The target is a DUF4240 domain-containing protein from an unclassified Pseudofrankia, possibly just one domain of it: MDEESWEAWVRRYGLRPAATDLGEVRDMVRAETALGWDADVELMRVGCVQLFNAGALADVLTVWGAKGANFDAHCSIDIQLLCGAGLDEVKTHLWAARAYSEEATKALEYLLECEAAGDFEDFTVERWSRAMADYYETS

The starting design is a 94-residue minibinder: MRDKNDLIFELLKAILEDLEKKVDEGDLEDEDDVIDYMLAFLKKHKNDELLKEVREVFSEEELEEIVEEYANTALDYFIRRSGRGKYARIRRRR

Co-folded model of the target and the binder:
């Protein structure tokens, strides 16, 4: 086989899938997350980029879950990919979700640590989306 | 009893957090430096509760293999995260 799964996935859906295809993206990311250490991390990462570009607050914890699937995922799925709806919007969303979600509490704690470390200096959704498109263009 | 994979994940995250401080200082130049640092972490922190638990499940040889397997992943993490020149450049062996 000459083409990797993530390459085929990008060719099929693009980095900005149609709204009617986002269910398939969510299903793929959750399925890979459930595989843990057996996950195809590059494929899962592409799915997270697609969810970032869609910018839905409902997908924040799906991306967080993927980042937590294994060590390779933790390292390769950037914290900024949670923030497709915007940094302030995601912080507000996770803050509210703390009341009923331990995962939201953990995600918010890590997000705030990364922000304090400077990881969101010059961050905008538009800049980050462009950076991801450039990354996959040179792969 | 914790799952073996959960223990490895916690161990690697602890190493990564400690390694991040070292990379910020600019002392690591290549993958061999990262491997050496991670192996030294295992010895330095042998009395930590996490490391005691890990050593109940994994032999020293298994831990060395884990470190060698994931050193390149840790190196890639810092390269991506420091795309604005924040971290010292670390050369990849491959």
């Amino acid at each position: 086989m000459d083409e990797e799964s993530w390459e085929a996935w990008v060719r099929r859906y693009g980095l900005r899938p149609a709204a009617t295809d986002l269910g398939e993206v969510r299903d793929m990311v959750r399925a890979e997350t459930a595989l843990g250490w057996d996950a195809d991390v590059e494929l899962m990462r592409v799915g997270c980029v697609q969810l970032f570009n869609a910018g839905a607050l409902a997908d924040v914890l799906t991306v967080w879950g993927a980042k937590g699937a294994n060590f390779d995922a933790h390292c390769s799925i950037d914290i900024q990919l949670l923030c497709g709806a915007g940094l302030d919007e995601v912080k507000t969303h996770l803050w509210a979700a703390r009341a009923y979600s331990e995962e939201a509490t953990k995600a918010l704690e890590y997000l705030l640590e990364c922000e304090a470390a400077g990881d969101f200096e010059d961050f905008t959704v538009e800049r980050w989306s462009r950076a991801m498109a450039d990354y996959y263009e040179t792969s | 009893m914790r799952d073996k994979n959960d223990l490895i994940f916690e161990l690697l995250k602890a190493i990564l957090e400690d390694l991040e401080k070292k990379v910020d200082e600019g002392d690591l130049e290549d993958e061999d430096d990262v491997i050496d640092y991670m192996l030294a972490f295992l010895k330095k922190h042998k009395n930590d509760e996490l490391l005691k638990e890990v050593r109940e499940v994994f032999s020293e040889e298994e831990l060395e293999e884990i470190v060698e397997e994931y050193a390149n992943t840790a190196l890639d993490y810092f390269i991506r995260r420091s795309g604005r020149g924040k971290y010292a450049r670390i050369r990849r062996r491959r």

The binder sits on the target through its first and fourth helices. From the first, Asn5, Ile8, Phe9, Leu12 and Leu16 cover a patch around the target's Trp37 and Phe71. From the fourth, Tyr70, Thr73 and Tyr77 extend the contact to the target's Asp72 and Cys75, and Arg81 pairs with its Asp119. All structures and binding outcomes here are computed estimates, and none has been measured.

## Design 1: Phe9 and Leu12

What do Phe9Tyr and Leu12Val do to the starting design? Phe9 lies against target Trp37, Gly68, Asn70, Phe71 and His74, and Leu12 against Phe71.

The pair is predicted to impair binding severely, leaving no reliable docked structure. Valine may be too short to reach Phe71, but the two effects cannot be separated here.

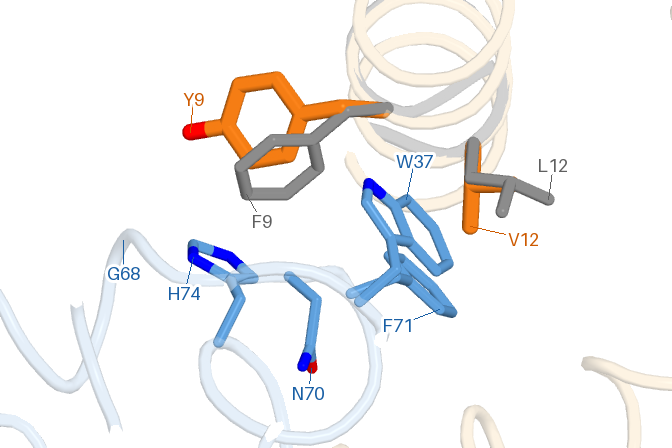
Phe9Tyr and Leu12Val overlaid on the earlier pose near target Trp37, Phe71 and His74, with old side chains gray, new ones orange and target residues blue. Throughout, dashed lines are the polar contacts of just the one model drawn; the description keeps to bonds found in a majority of the models.

## Design 2: Thr73

How does Thr73Ser fare? The threonine touches target Phe71 and Cys75 and hydrogen-bonds to Asp72.

It is expected to help, and this becomes the current lead. Serine keeps those contacts while the binder shifts, bringing its Tyr70 against target Asp72. Dropping a methyl group while keeping the hydroxyl probably lets the helix settle more comfortably.

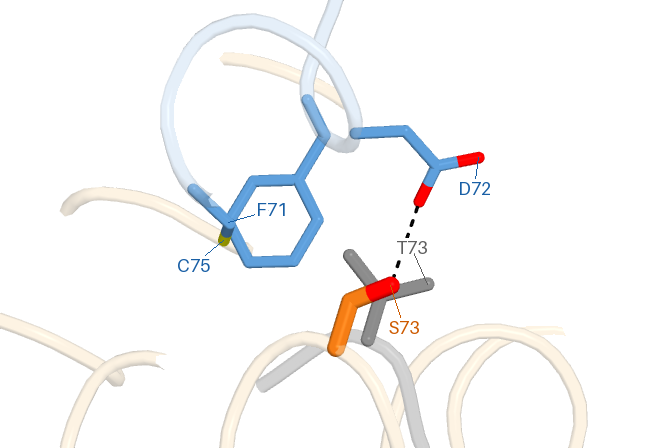
Thr73Ser beside target Phe71, Asp72 and Cys75.

## Design 3: Asn5, Tyr77 and Arg81

What follows from Asn5Thr, Tyr77Phe and Arg81Glu together? Asn5 rests on target Trp37. Tyr77 contacts target His74 and Cys75 and hydrogen-bonds to Tyr110, while Arg81 forms a salt bridge with Asp119.

Predicted binding suffers greatly, and the binder cannot be placed with confidence. Phenylalanine lacks the hydrogen-bonding hydroxyl, and glutamate would repel Asp119. Either could contribute.

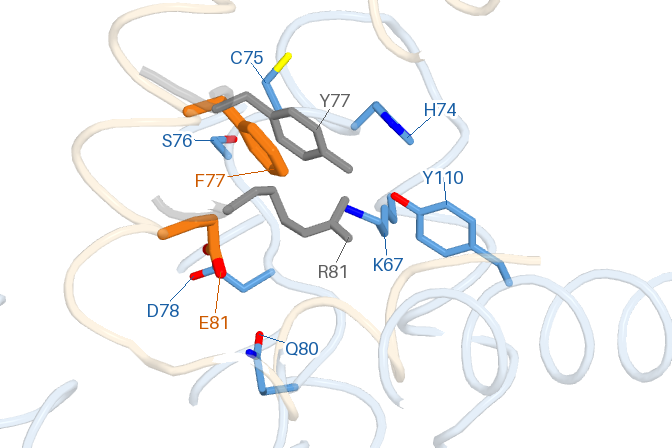
Tyr77Phe and Arg81Glu overlaid on the earlier pose near target His74, Cys75 and Tyr110.

## Design 4: Tyr87

In the loop after the fourth helix, Tyr87 leans on target Trp128, Ala131 and Met132. What does Tyr87Pro do?

It is expected to hurt. Proline reaches the same residues, and binder Ala88 even gains contact with target Ser76 and backbone hydrogen bonds to Arg45 and Asp78. The smaller ring may cover the surface less well, or constrain the loop.

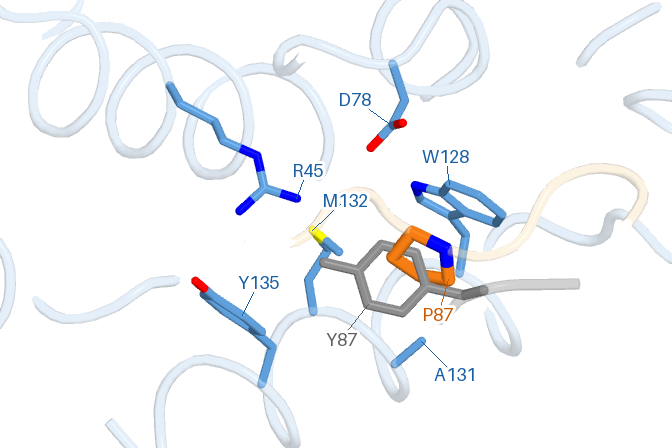
Tyr87Pro with target Trp128, Ala131 and Met132.

## Design 5: Glu17 and Arg89

Neither Glu17 in the first helix nor Arg89 in the loop contacts the target consistently. What comes of Glu17Tyr with Arg89Trp?

The pair is predicted to improve binding, and both enter the current lead. Tyr17 stays clear of the target, whereas Trp89 settles on target Tyr135. This new aromatic contact is the likelier cause, though neither substitution is tested alone.

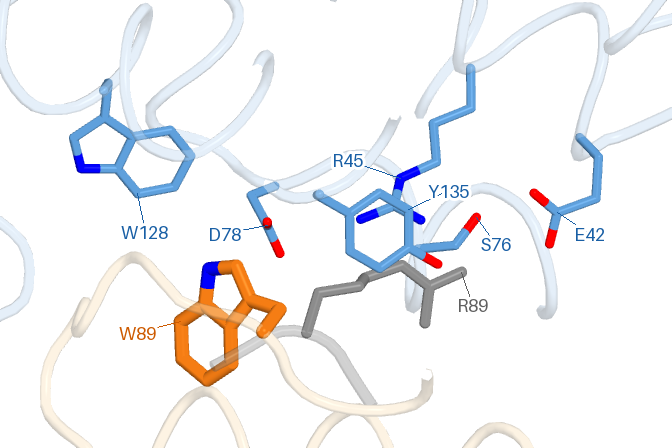
Arg89Trp near target Arg45, Trp128 and Tyr135.

## Design 6: Asn5, Leu12 and Arg81

How do Asn5Arg, Leu12Asp and Arg81Tyr combine? The original residues meet target Trp37, Phe71 and Asp119, respectively.

They are expected to hurt badly, and no dependable binding position emerges. Aspartate would put a charge against the nonpolar ring of Phe71, and tyrosine cannot form the salt bridge. Their shares of the loss are unknown.

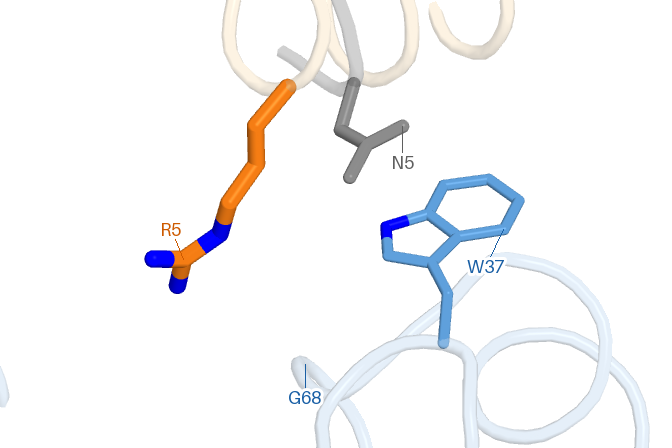
Asn5Arg overlaid on the earlier pose beside target Trp37 and Gly68.

## Design 7: Tyr87

With Trp89 in place, binder Tyr87 touches only target Trp128. How does Tyr87Pro fare in this setting?

A large impairment of binding is predicted. Proline still meets Trp128, and binder Ser73 and Ile90 pick up target Phe71 and Ala131, respectively. These contacts do not explain the loss, but proline's rigid backbone may suit this loop poorly.

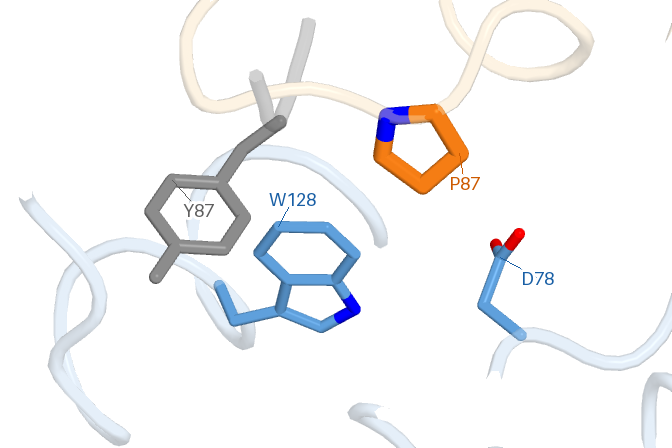
Tyr87Pro near target Asp78 and Trp128, with the old binder overlaid on the new pose.

## Design 8: Leu16 and Arg84

What happens with Leu16Lys and Arg84Val? Leu16 lies on target Phe71, and Arg84, in the loop, hydrogen-bonds to the backbone of target Ala117.

This design is predicted to impair binding sharply and yields no trustworthy complex. Lysine brings charge to a hydrophobic contact, while valine gives up the hydrogen bond and could stiffen the loop. Either may be responsible.

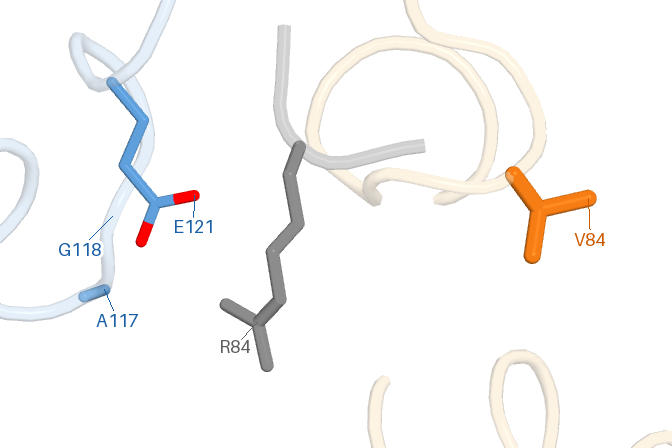
Arg84Val overlaid on the earlier pose near target Ala117, Gly118 and Glu121.

## Design 9: Arg80

On the fourth helix, Arg80 forms a salt bridge with target Asp78 and hydrogen-bonds to the backbone of Cys75, close to the like-charged Arg45. What does Arg80Lys change?

The swap is expected to hurt. Lysine keeps both bonds and avoids Arg45, but binder Trp89 leaves target Tyr135. That loss may outweigh new contacts from binder Ser73 to target Phe71 and from binder Arg91 to Tyr135.

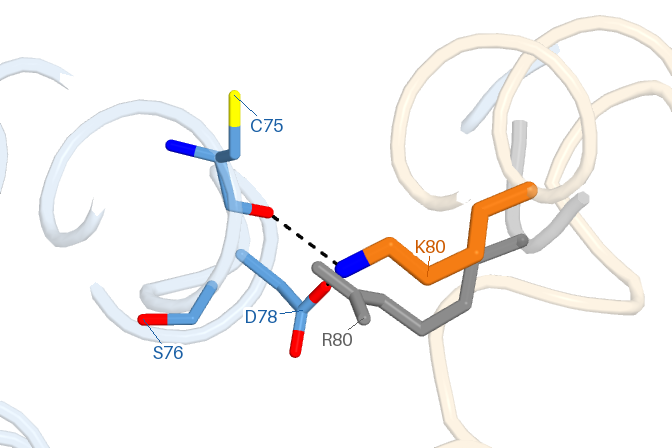
Arg80Lys beside target Cys75, Ser76 and Asp78.

## Design 10: Arg80, Arg84 and Ile90

What if Arg80Lys comes with Arg84Gly and Ile90Lys? Arg80 bonds to target Cys75 and Asp78, Arg84 bonds to the Ala117 backbone, and Ile90 has no lasting partner.

Predicted binding is essentially unchanged, so the current lead stays. Lys80 mirrors the arginine's contacts, Gly84 only grazes target Gln80, Gly118 and Asp119, and Lys90 remains free. Trp89 keeps its contact this time, which may explain why Lys80 is tolerated.

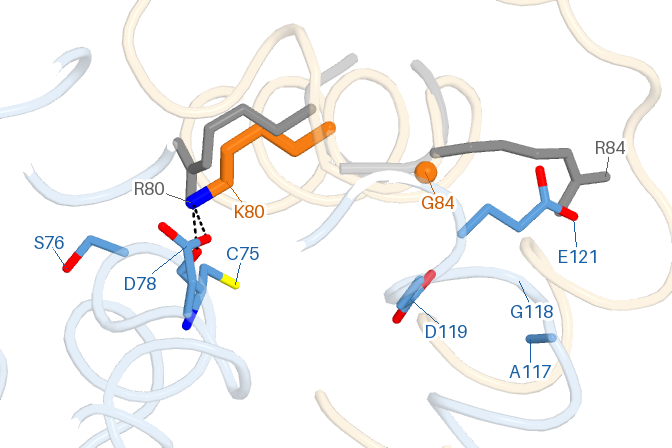
Arg80Lys and Arg84Gly near target Cys75, Asp78, Ala117 and Asp119.

## Design 11: Arg84

What does Arg84Gly do alone, removing the side chain that bonds to target Ala117?

It is predicted to impair binding. Glycine makes no consistent contact. Binder Ser73 and Arg80 gain target Phe71 and Ser76, but Arg80 loses its salt bridge to Asp78 and Trp89 loses Tyr135. In this background, a more flexible loop may unsettle its neighbors.

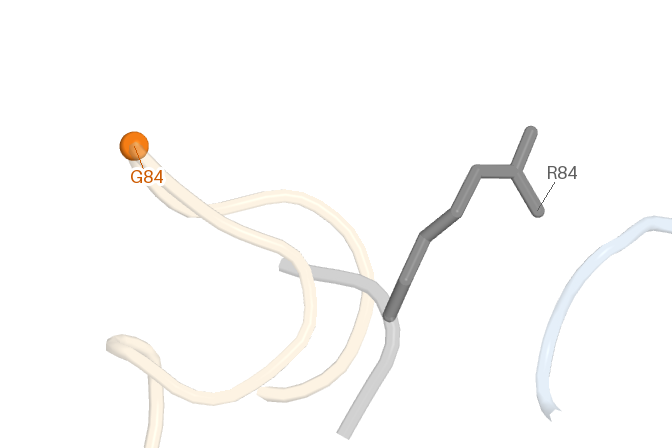
Arg84Gly with the old binder overlaid on the new pose and no target residue near enough to draw.

## Design 12: Arg81 and Tyr87

Arg81 pairs with target Asp119, and Tyr87 rests on target Trp128. How do Arg81Tyr and Tyr87Ala fare?

Together they are expected to hurt greatly. Tyr81 merely brushes target Ile79 and Asp119, and Ala87 has no regular partner. The binder moves, gaining target Phe71 through Ser73 but pulling Trp89 off Tyr135. Both the lost salt bridge and the lost aromatic packing probably matter.

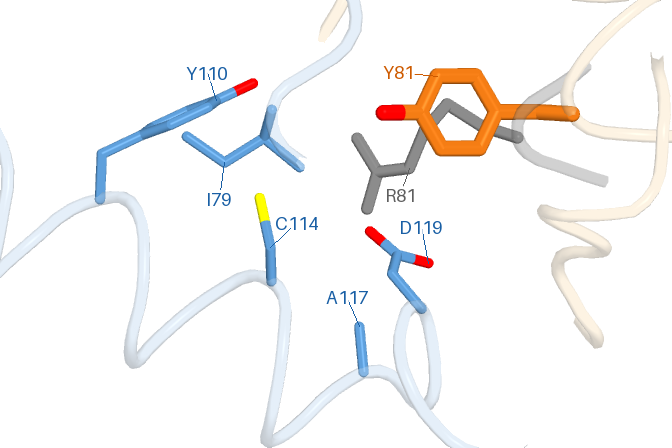
Arg81Tyr near target Ile79, Tyr110 and Asp119.

## Design 13: Tyr77

What is the effect of Tyr77Leu, where tyrosine sits against target Cys75 and hydrogen-bonds to Tyr110?

This one substitution is predicted to impair binding drastically, with no credible docking left. Leucine lacks both ring and hydroxyl. Design 3 also lacks the hydroxyl, so the bond to Tyr110 is plausibly important, although the ring may matter too.

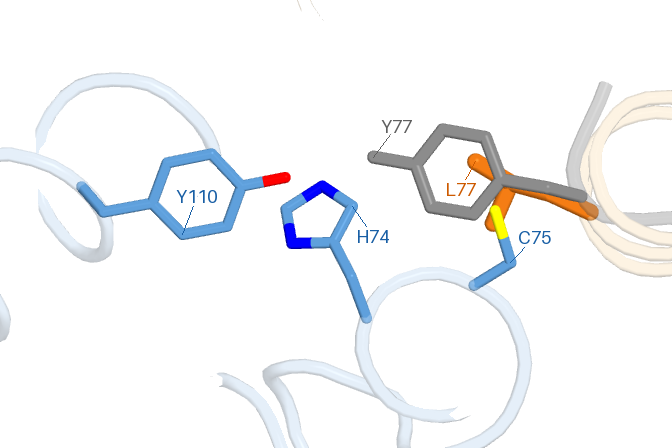
Tyr77Leu with target His74, Cys75 and Tyr110.

## Design 14: Ser73, Tyr87 and Arg91

What do Ser73Ala, Tyr87His and Arg91Glu do together? Ser73 hydrogen-bonds to target Asp72 and touches Cys75, Tyr87 meets Trp128, and Arg91 skims Tyr135.

They are expected to hurt considerably. Ala73 contacts target Phe71 and Cys75 but cannot bond to Asp72. His87 and Glu91 have no stable partners, though binder Arg94 reaches target Tyr135. The lost hydrogen bond and loop contacts are all possible causes.

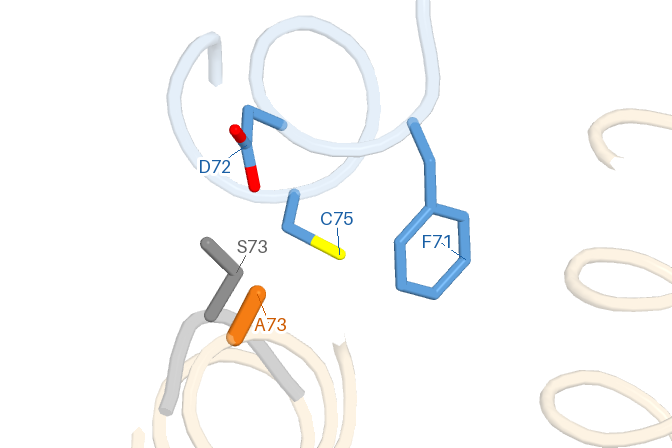
Ser73Ala beside target Phe71, Asp72 and Cys75.

## Design 15: Ile8, Phe9 and Ile90

How does the combination of Ile8Lys, Phe9Tyr and Ile90Lys fare? Ile8 touches target Trp37, Phe9 spans Trp37, Gly68, Asn70, Phe71 and His74, and Ile90 lacks a regular contact.

It is predicted to improve binding, and all three join the current lead. Lys8 still lies on Trp37, where its long chain and charge can suit an aromatic face. Tyr9 keeps its predecessor's partners except His74, Lys90 stays free, and Ser73 gains target Phe71. No single substitution can be credited, but tolerance of Tyr9 points to Leu12Val as the likelier problem in Design 1.

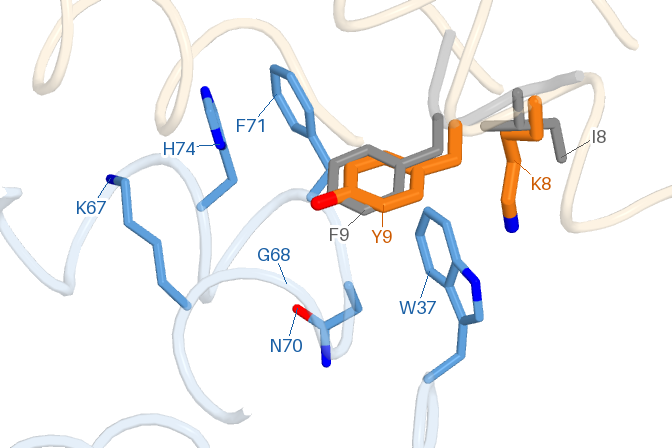
Phe9Tyr and Ile8Lys near target Trp37, Gly68, Asn70 and Phe71.

## Design 16: Arg84

Binder Arg84 now lies against target Gly118 and Glu121, forming a salt bridge with the latter. What does Arg84Gly do here?

It is expected to help, and the current lead takes it on. Glycine only skirts target Gln80, Gly118, Asp119 and Asp122, so direct contacts do not explain the gain. Given Designs 10 and 11, the value of flexibility here seems to depend on the surrounding sequence.

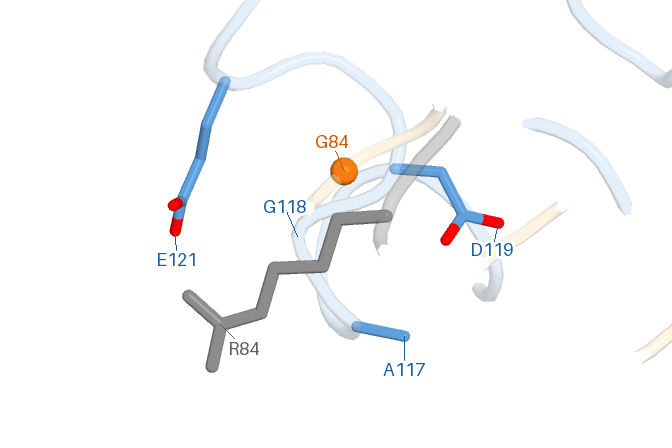
Arg84Gly near target Ala117, Gly118, Asp119 and Glu121.

## Design 17: Ile79

Ile79, on the fourth helix, makes no sustained contact with the target. What does Ile79Glu do?

The prediction is that it impairs binding. Glutamate makes no such contact either, so the interface offers no explanation. The charge might disturb the binder's own packing or be unwelcome near an acidic target.

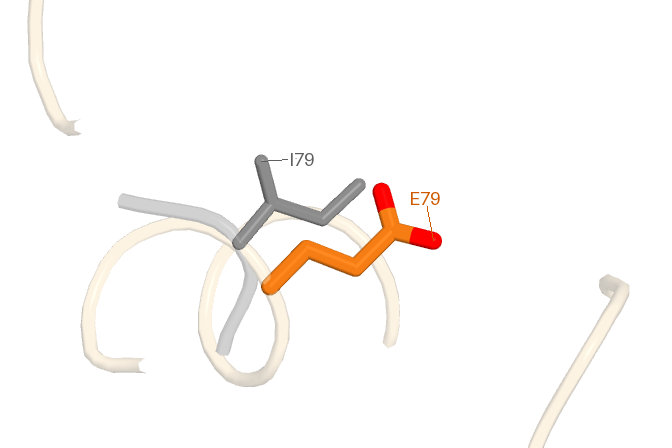
Ile79Glu, with no target residue near enough to draw.

## Design 18: Ala88

In the current lead, Ala88 rests on target Trp128. What comes of Ala88Asp?

It is expected to hurt. Aspartate leaves Trp128, probably because a carboxylate prefers water to an aromatic face. Binder Tyr87 moves onto target Asp78 and Trp128, and Arg80 bonds to the Cys75 backbone and escapes Arg45. However, binder Ser73 loses target Phe71 and Trp89 loses Val49.

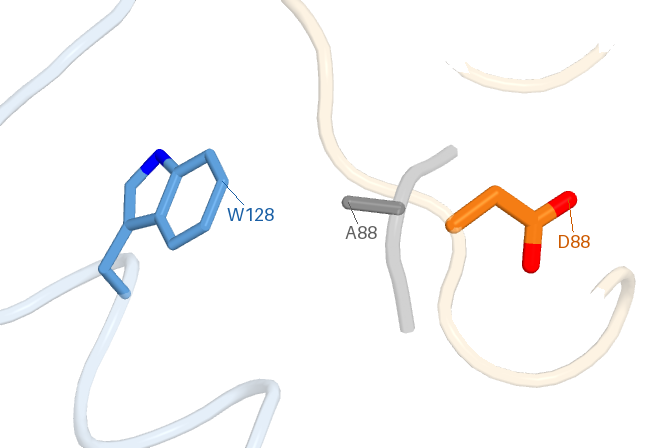
Ala88Asp beside target Trp128.

## Design 19: Asn5

How does Asn5Asp fare where asparagine touches target Trp37?

Little change in binding is predicted, and the current lead is retained. Aspartate has nearly the same shape and keeps the contact. This position may be exposed enough to accept a charge.

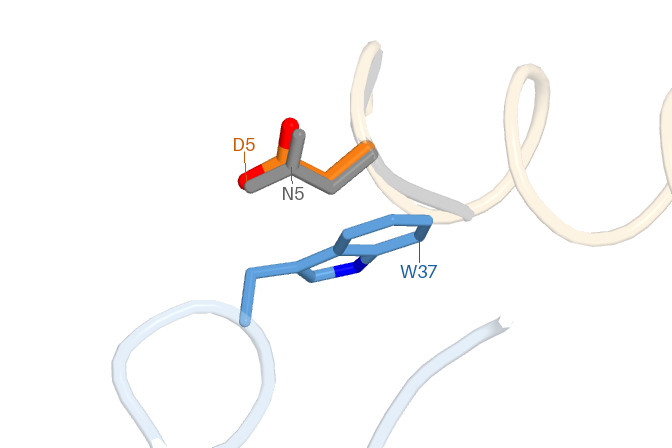
Asn5Asp beside target Trp37.

## What the target wants

The best design overall is Design 16, carrying Ile8Lys, Phe9Tyr, Glu17Tyr, Thr73Ser, Arg84Gly, Arg89Trp and Ile90Lys. It is predicted to bind far better than the start, through a confidently modelled interface.

Its sequence is: MRDKNDLKYELLKAILYDLEKKVDEGDLEDEDDVIDYMLAFLKKHKNDELLKEVREVFSEEELEEIVEEYANSALDYFIRRSGGGKYAWKRRRR

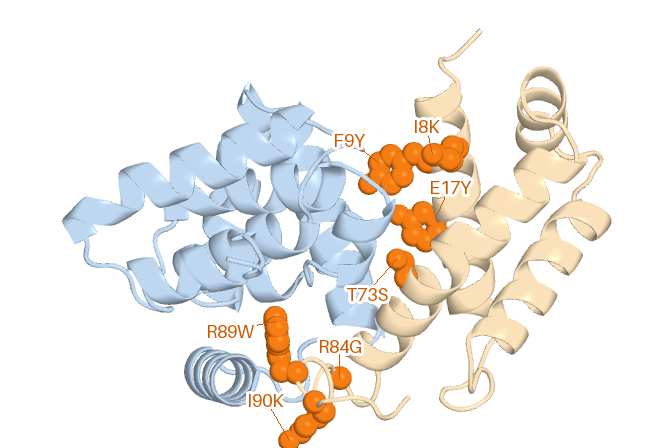
The final complex, with the target pale blue, the binder pale orange and side chains that differ from the start as orange spheres.

The predictions favor covering the target's Trp37 and Phe71 with aromatic residues at binder positions 9 and 70 and leucines at 12 and 16. Positions 5 and 8 can accept charge, as aspartate and lysine show.

Along the fourth helix, they favor a small hydroxyl at 73 for target Asp72, tyrosine at 77 for Tyr110, and arginines at 80 and 81 for Asp78 and Asp119.

In the loop, they favor alanine over aspartate at 88, against target Trp128, and tryptophan at 89, which ends up among target Arg45, Val49, Trp128, Ala131, Met132, Tyr135 and Tyr136. Binder Arg91 adds hydrogen bonds to target Tyr135 and Ser139. Glycine at 84 is expected to help only in some backgrounds.

The predictions argue against leucine at 77, proline at 87 and acidic residues at 79 or 88. Shortening Leu12, putting charge at 12 or 16, and replacing Arg81 also look risky, though these appear only alongside other substitutions.